# Side-chain substitutions in a nanobody directed at a Vibrio HemN C-terminal domain-containing protein

The target was a HemN C-terminal domain-containing protein from Vibrio.

Target sequence: MQSNLCLQLHSSLHMDSLTLLRYLTLQPMGICHFAEIQSSITDYLSHPIDKVLNTLQSSDCIHLKENRIALTDFGLDFVEMNNYT

Starting nanobody (numbered sequentially along the chain): QVQLVETGGGLVQAGGSLRLSCVASGGTFSTMFMGWFRQAPGKERDFVAGISRGGDRTYYQDSVKGRFTISRDNAKNTVYLQMNSLKPEDTAVYYCKAVESRLPNRRRYEDVWGRGTLVTVSS

Predicted starting complex, target first:
Amino acid sequence: MQSNLCLQLHSSLHMDSLTLLRYLTLQPMGICHFAEIQSSITDYLSHPIDKVLNTLQSSDCIHLKENRIALTDFGLDFVEMNNYT
Amino acid sequence: QVQLVETGGGLVQAGGSLRLSCVASGGTFSTMFMGWFRQAPGKERDFVAGISRGGDRTYYQDSVKGRFTISRDNAKNTVYLQMNSLKPEDTAVYYCKAVESRLPNRRRYEDVWGRGTLVTVSS
């Protein structure tokens, strides 16, 4: 755990956004609680998680409601655009 | 069977502007999520901008926000990239990419890329 954090390069907001979106693609129905994603991925981001979430929400890649974060169809398409090719 | 052809690249002075076009054929353009990527010499291909099927949602790489605008014209099967305030670090081959939505069953989608168009920004 600590060695991964020590080796992490500074990532752009775009890279952090993809990290968060890819995490959501692995969740049931593309939905998770805010506390779960905060505890699971914050250490892998170079930007504050609230900035990443605000960026994704303003781009309509996710919906934030109450304590839940949900991947949108646009967010899924954006992940597919950025997958390996 | 979708084919993408980029045009509009060229040599421009720093601070200048270019407009890239990407014409799609052989598919249903209105159902495609479209994007632009670029590849500088010796570097990996980087995402630049993406646009939803209806054109109402866009996403930009941080380094181009406020300078580049992606748009589409579904009647002409064309996606555009308006590039303003160009910098030497924008020098790259620019590629158009198309992705269709996945369906719930076993339908497959291949990524479709254009041939690229070279943009050179001189200082």

All structures and effects on binding described here came from computation, not from experiment.

## Trial 1. Position 50

For binding to the target, G to M at position 50 in CDR2 was predicted to be strongly beneficial. The glycine had made no steady contact, whereas methionine packed against the target's F74, D77, F78 and M81, which line one face of a helix. The binder's F33 gave up its contacts with F74 and F78, and its Y59 reached target T55. A flexible, nonpolar side chain probably filled space that glycine had left empty over this largely hydrophobic surface. The variant became the working design.

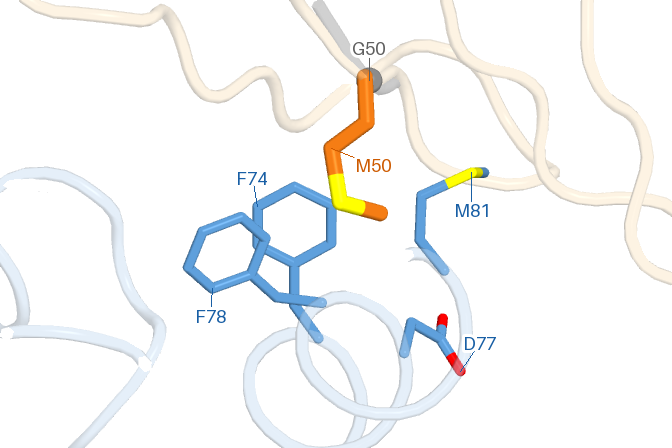
G to M at position 50, with the old residue in gray, the new one in orange and target residues F74, D77, F78 and M81 in blue. Here and below, any dashes link polar atoms that lie close in one sampled model; only those that persist from model to model count as bonds in the text.

## Trial 2. Position 97

The computed effect of K to S at position 97 in CDR3 was highly unfavorable. Lysine had packed on target M81 and hydrogen bonded to its backbone, while serine scarcely reached that residue. The binder's M50 also lost its hold on D77 and M81, and a new salt bridge from binder R57 to target D73 did not compensate. Serine was presumably too short to place a donor at the backbone. K97 was retained.

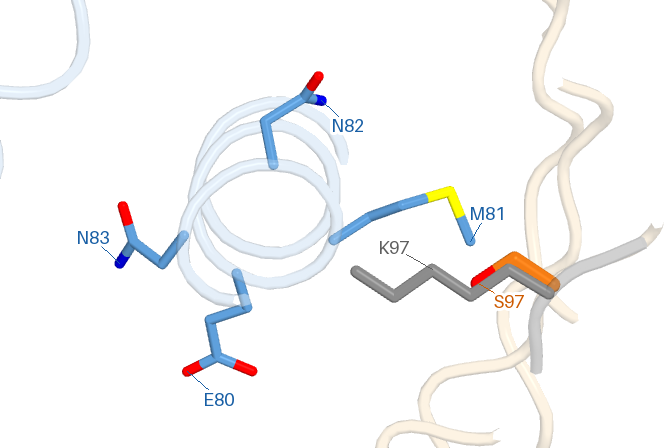
K to S at position 97, beside target E80, M81, N82 and N83.

## Trial 3. Positions 31, 50 and 102

Introducing T to D at position 31, M to G at position 50 and R to T at position 102 brought a steep decline in predicted binding. Positions 31 in CDR1 and 102 in CDR3 had no steady target contact before or after. Glycine at 50 surrendered all the methionine's packing, although binder F33 returned to target F74 and F78. Because this reversed the substitution isolated in trial 1, it was the likeliest cause. The set was discarded.

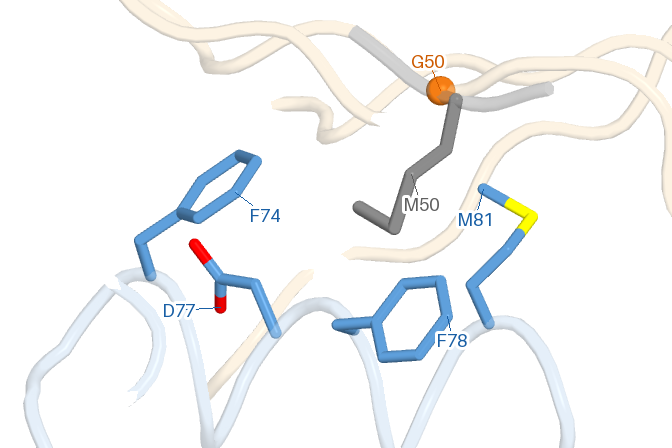
M to G at position 50, facing target F74, D77, F78 and M81.

## Trial 4. Positions 33, 58 and 59

The variant combining F to Y at position 33, T to I at position 58 and Y to I at position 59 showed a loss in modelled binding relative to the working design. In CDR1, Y33 gained a hydrogen bond to target D77 but left E80 and M81, and the binder's R53 lost its salt bridge to D77. Position 58 in CDR2 remained marginal. Its neighbor Y59 had spanned target H14, T55, S59, C61, F74 and F78 and hydrogen bonded to S17, whereas isoleucine kept only the phenylalanines. This trial alone could not apportion the loss, and nothing was carried forward.

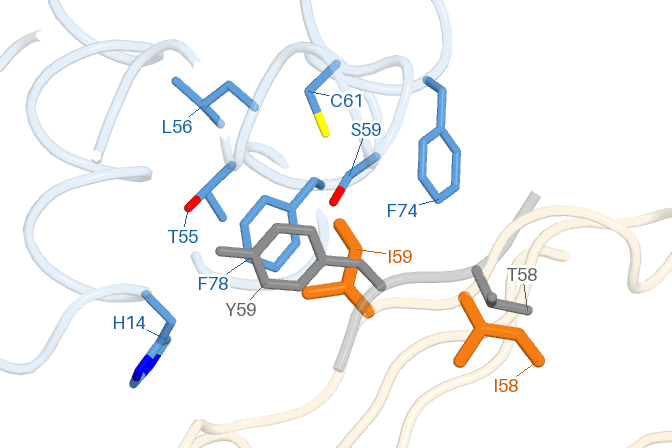
Y to I at position 59 and T to I at position 58, near target H14, T55, S59, F74 and F78.

## Trial 5. Position 97

After Y to replace K at position 97, the binder was expected to hold the target far more loosely than the working design did. No reliable pose emerged, so the tyrosine's contacts could not be described. A rigid ring may have been unable to reproduce the way lysine lay against target M81 while bonding to its backbone. The lysine stayed.

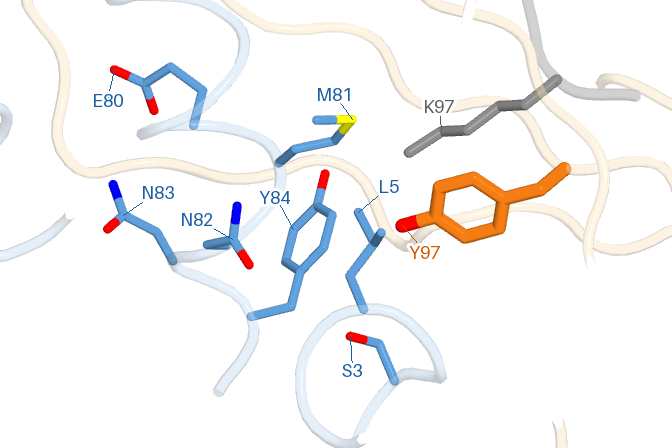
K to Y at position 97, with target E80, M81, N82, N83 and Y84 among the surrounding residues.

## Trial 6. Position 106

The variant with R to K at position 106 was predicted to bind about as well as the working design. Neither side chain made a steady target contact from this CDR3 position, and the positive charge was conserved, so little appeared to change at the interface. R106 was kept.

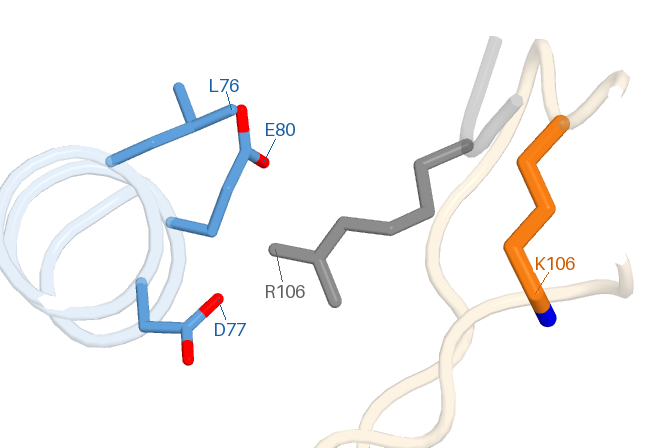
R to K at position 106, shown with target L76, D77 and E80.

## Trial 7. Position 59

In the model, Y to I at position 59 was neutral for binding when made alone. Isoleucine again packed only on target F74 and F78, abandoning H14, T55, S59, C61 and the hydrogen bond to S17. The tyrosine's wider reach therefore seemed to bring little net benefit. This also suggested that the loss in trial 4 involved position 33 or 58, or the combination. The working design was unchanged.

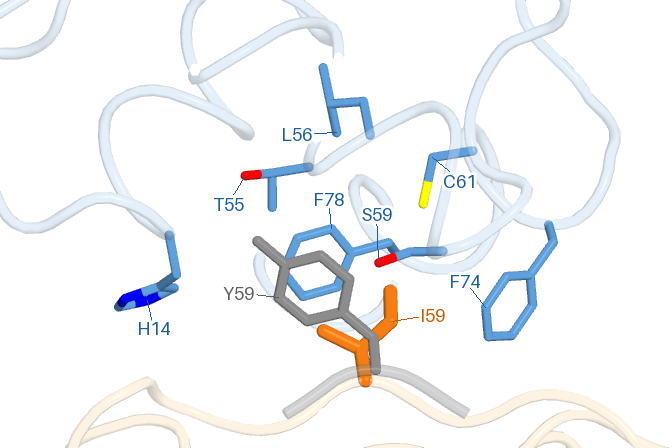
Y to I at position 59, among target H14, T55, S59, C61, F74 and F78.

## Trial 8. Positions 51, 58 and 59

Together, I to Q at position 51, T to Y at position 58 and Y to V at position 59 had an unfavorable predicted effect. Valine kept the same partners that isoleucine had, target F74 and F78, while CDR2 positions 51 and 58 only grazed the target before and after. The contacts did not settle the cause. Valine may have been too small, or the other substitutions may have disturbed the loop. None was adopted.

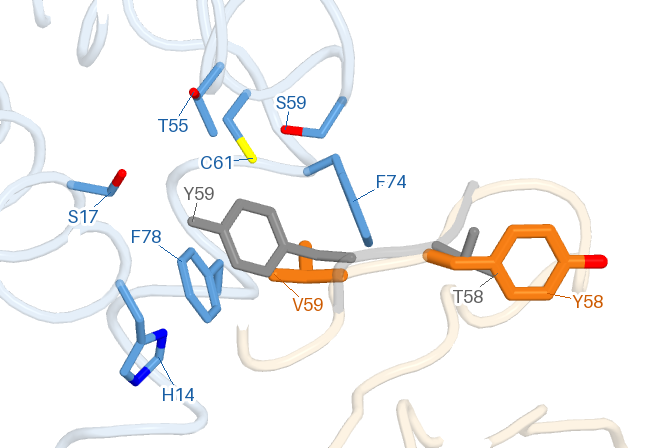
Y to V at position 59 and T to Y at position 58, near target H14, S17, S59, F74 and F78.

## Trial 9. Position 109

Introducing Y to T at position 109 in CDR3 produced no appreciable shift in computed binding. The tyrosine had packed on target E80, which the shorter threonine hardly touched. Contact between a ring and this charged side chain was apparently worth little in this design. Y109 remained.

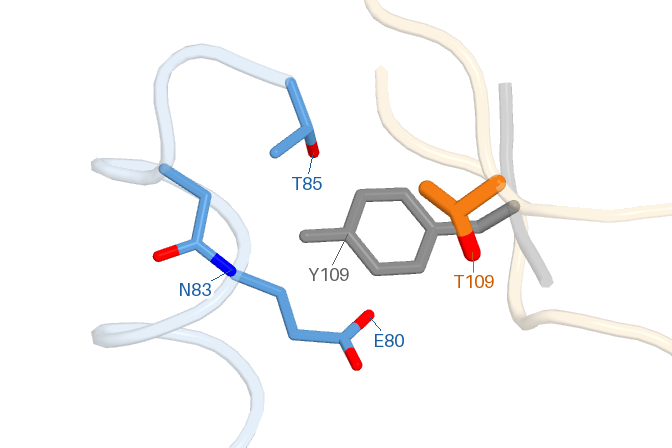
Y to T at position 109, with target E80, N83 and T85.

## Trial 10. Position 97

For V in place of K at position 97, the predicted result was a large loss relative to the working design. As with tyrosine, the complex could not be modelled with confidence. Valine has no side-chain donor for the backbone of target M81. With small polar, aromatic and branched replacements all faring poorly, the position seemed to need lysine's combination of length, flexibility and a terminal amine, and K97 was again retained.

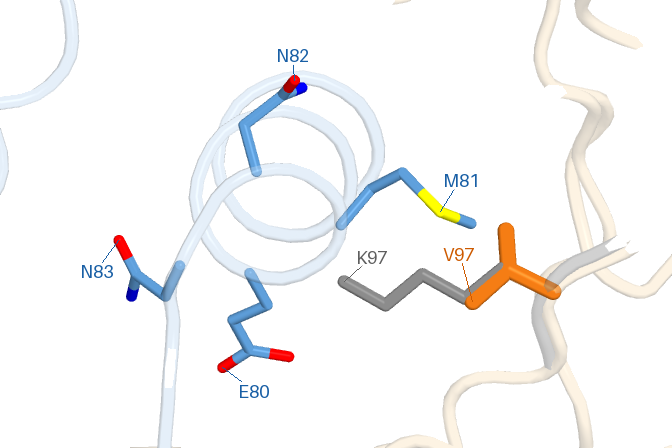
K to V at position 97, laid onto the earlier design's pose beside target E80, M81, N82 and N83.

## Trial 11. Position 51

After the substitution of I to L at position 51, the binder was predicted to hold the target more loosely. Both isomers merely brushed target F74, and the only contact lost was between binder Y59 and target T55. The contacts offered little explanation. Isoleucine here commonly packs into the nanobody's own core, so altered branching may have shifted CDR2. I51 was kept.

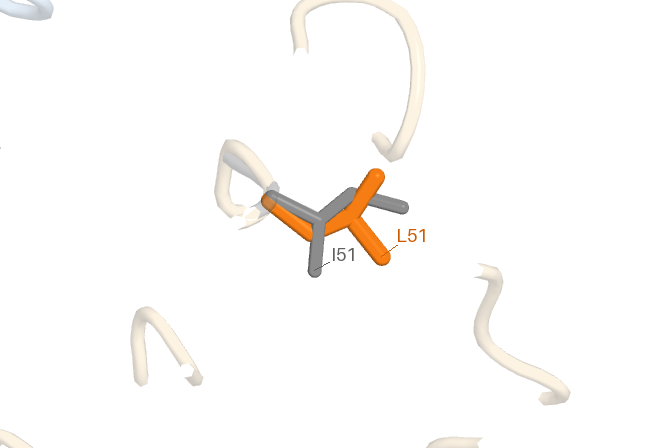
I to L at position 51, with no target residue near enough to be drawn.

## Trial 12. Positions 57, 58 and 59

The variant carrying R to E at position 57, T to N at position 58 and Y to W at position 59 was expected to bind much worse. In CDR2, R57 had formed a salt bridge with D60 in a target loop, and glutamate instead put a negative charge beside it. N58 remained peripheral. Tryptophan spread across target S17, T55, L56, S59, C61 and F78 but lost H14, F74 and the hydrogen bond to S17, while binder D62 left target L13. Charge repulsion was a plausible cause, though it could not be separated from the larger ring. The set was dropped.

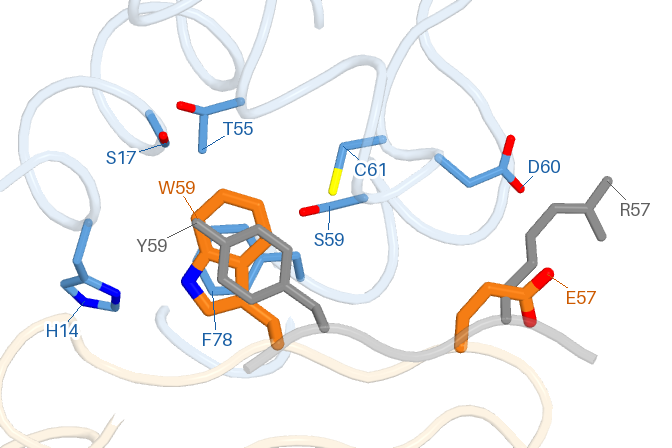
Y to W at position 59 and R to E at position 57, near target S17, T55, S59, D60, C61 and F78.

## Trial 13. Position 59

For predicted binding, Y to H at position 59 was beneficial. Histidine kept the packing on target F74, F78 and S59 and formed a hydrogen bond to that serine, giving up the tyrosine's contacts with H14, S17, T55 and C61. Since isoleucine had only matched tyrosine, the gain plausibly came from pairing compact packing on the phenylalanines with a well-placed polar bond. This variant became the working design.

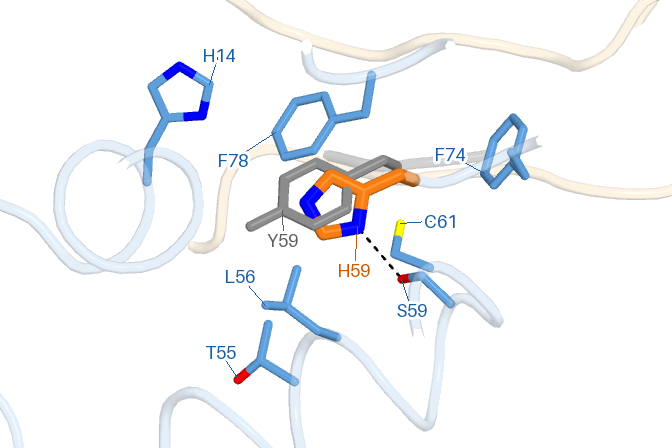
Y to H at position 59, among target H14, T55, S59, C61, F74 and F78.

## Trial 14. Positions 57, 59 and 110

The modelled effect of R to A at position 57, H to Y at position 59 and E to A at position 110 was unfavorable. Alanine at 57 still touched target F74 but lost the salt bridge to D60. Tyrosine traded the hydrogen bond to target S59 for one to S17, and position 110 in CDR3 stayed out of steady contact. Undoing trial 13 might alone have explained the decline, so the value of the salt bridge remained uncertain. The working design stood.

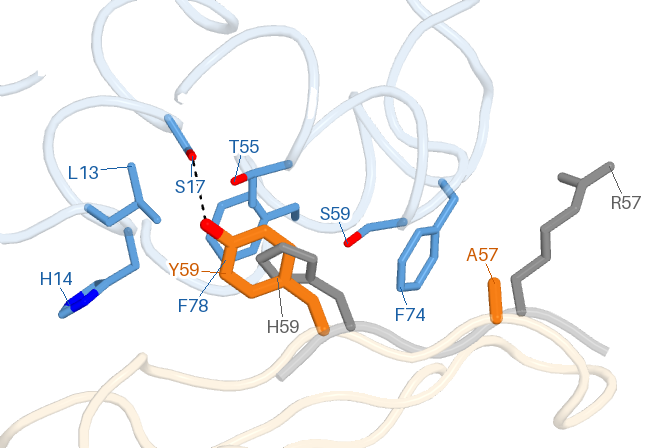
H to Y at position 59 and R to A at position 57, near target H14, S17, S59, F74 and F78.

## Trial 15. Positions 53, 99 and 111

Introducing R to K at position 53, V to M at position 99 and D to S at position 111 gave an improvement in predicted binding. In CDR2, K53 lost the arginine's salt bridge to target D77. In CDR3, methionine extended the valine's packing on M81 to E80, while position 111 had no steady contact in either form. The binder's unchanged R106 now packed on target D73 and L76 and formed a salt bridge with D73. Fuller packing, a repositioned CDR3 or less negative charge near an acidic helix could each have contributed. All three substitutions entered the working design.

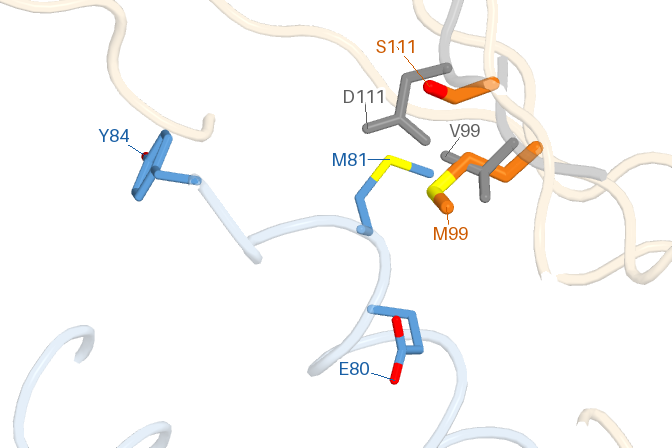
V to M at position 99 and D to S at position 111, with target E80, M81 and Y84.

## Trial 16. Position 33

When F to V at position 33 was examined, the result was parity with the working design in computed binding. Valine packed on target D77 and M81 just as phenylalanine had, suggesting that a ring was unnecessary. The binder's M99 gained contact with D77, while R106 lost its packing on D73 and D77 and its salt bridge to D73. That bridge was thus either dispensable or compensated. F33 was retained.

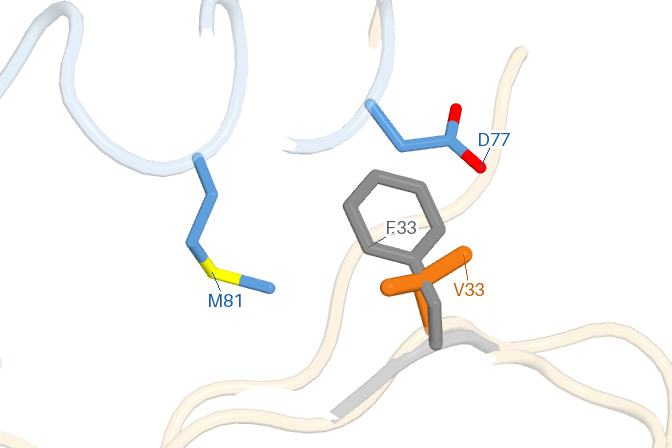
F to V at position 33, against target D77 and M81.

## Trial 17. Positions 35, 51 and 58

After G to V at position 35, I to A at position 51 and T to L at position 58, the binder was predicted to hold the target much more loosely. In CDR1, V35 packed on target M81, which glycine had only skimmed, while positions 51 and 58 stayed marginal. Binder M99 reached target Y84, but F47 lost N82, and R106 lost its D73 salt bridge and D77 packing. Crowding around M81 or weakened support for CDR2 were both possible, and neither was isolated. The set was not adopted.

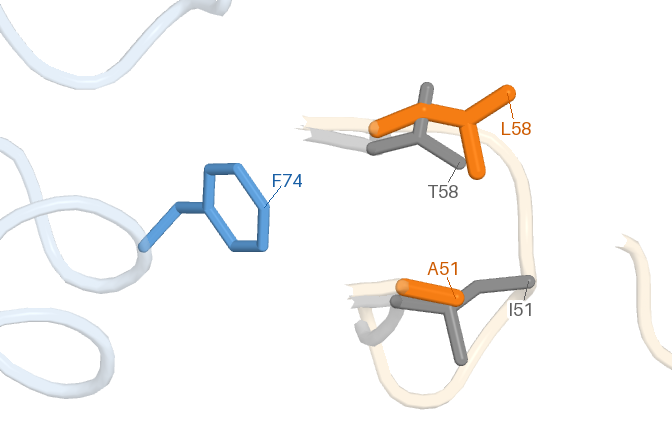
T to L at position 58 and I to A at position 51, with target F74.

## The final design and the preferences of the target

The best design overall was that of trial 15, which was predicted to bind far better than the starting nanobody and had a confidently modelled interface. It carried G to M at position 50, R to K at position 53, Y to H at position 59, V to M at position 99 and D to S at position 111.

Final sequence: QVQLVETGGGLVQAGGSLRLSCVASGGTFSTMFMGWFRQAPGKERDFVAMISKGGDRTHYQDSVKGRFTISRDNAKNTVYLQMNSLKPEDTAVYYCKAMESRLPNRRRYESVWGRGTLVTVSS

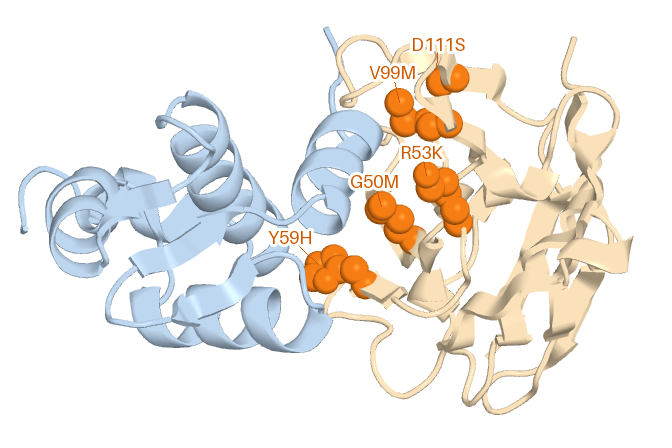
The final complex, with the target in pale blue, the binder in pale orange and side chains that differ from the start as orange spheres.

The predictions favored nonpolar coverage of the target's helical face at F74, F78 and M81. Binder M50 lay across it, flanked by F33, F37, F47 and M99, and valine served equally well at 33. Around this patch they favored specific polar partners: lysine at 97 for the backbone of target M81, and histidine at 59 to bond with target S59 while packing on the phenylalanines. The target's acidic residues were met by basic ones, D60 by binder R57 and D73 and D77 by R106, although the individual worth of these salt bridges was not established.

The predictions argued against leaving position 50 without a side chain, replacing K97 or altering I51, despite its minimal target contact. Less certainly, since these came only in combinations, they disfavored an acidic residue facing target D60 and substitutions of binder G35 or T58. Broader contact was not in itself rewarded: at position 59, the compact histidine was preferred to the farther-reaching tyrosine.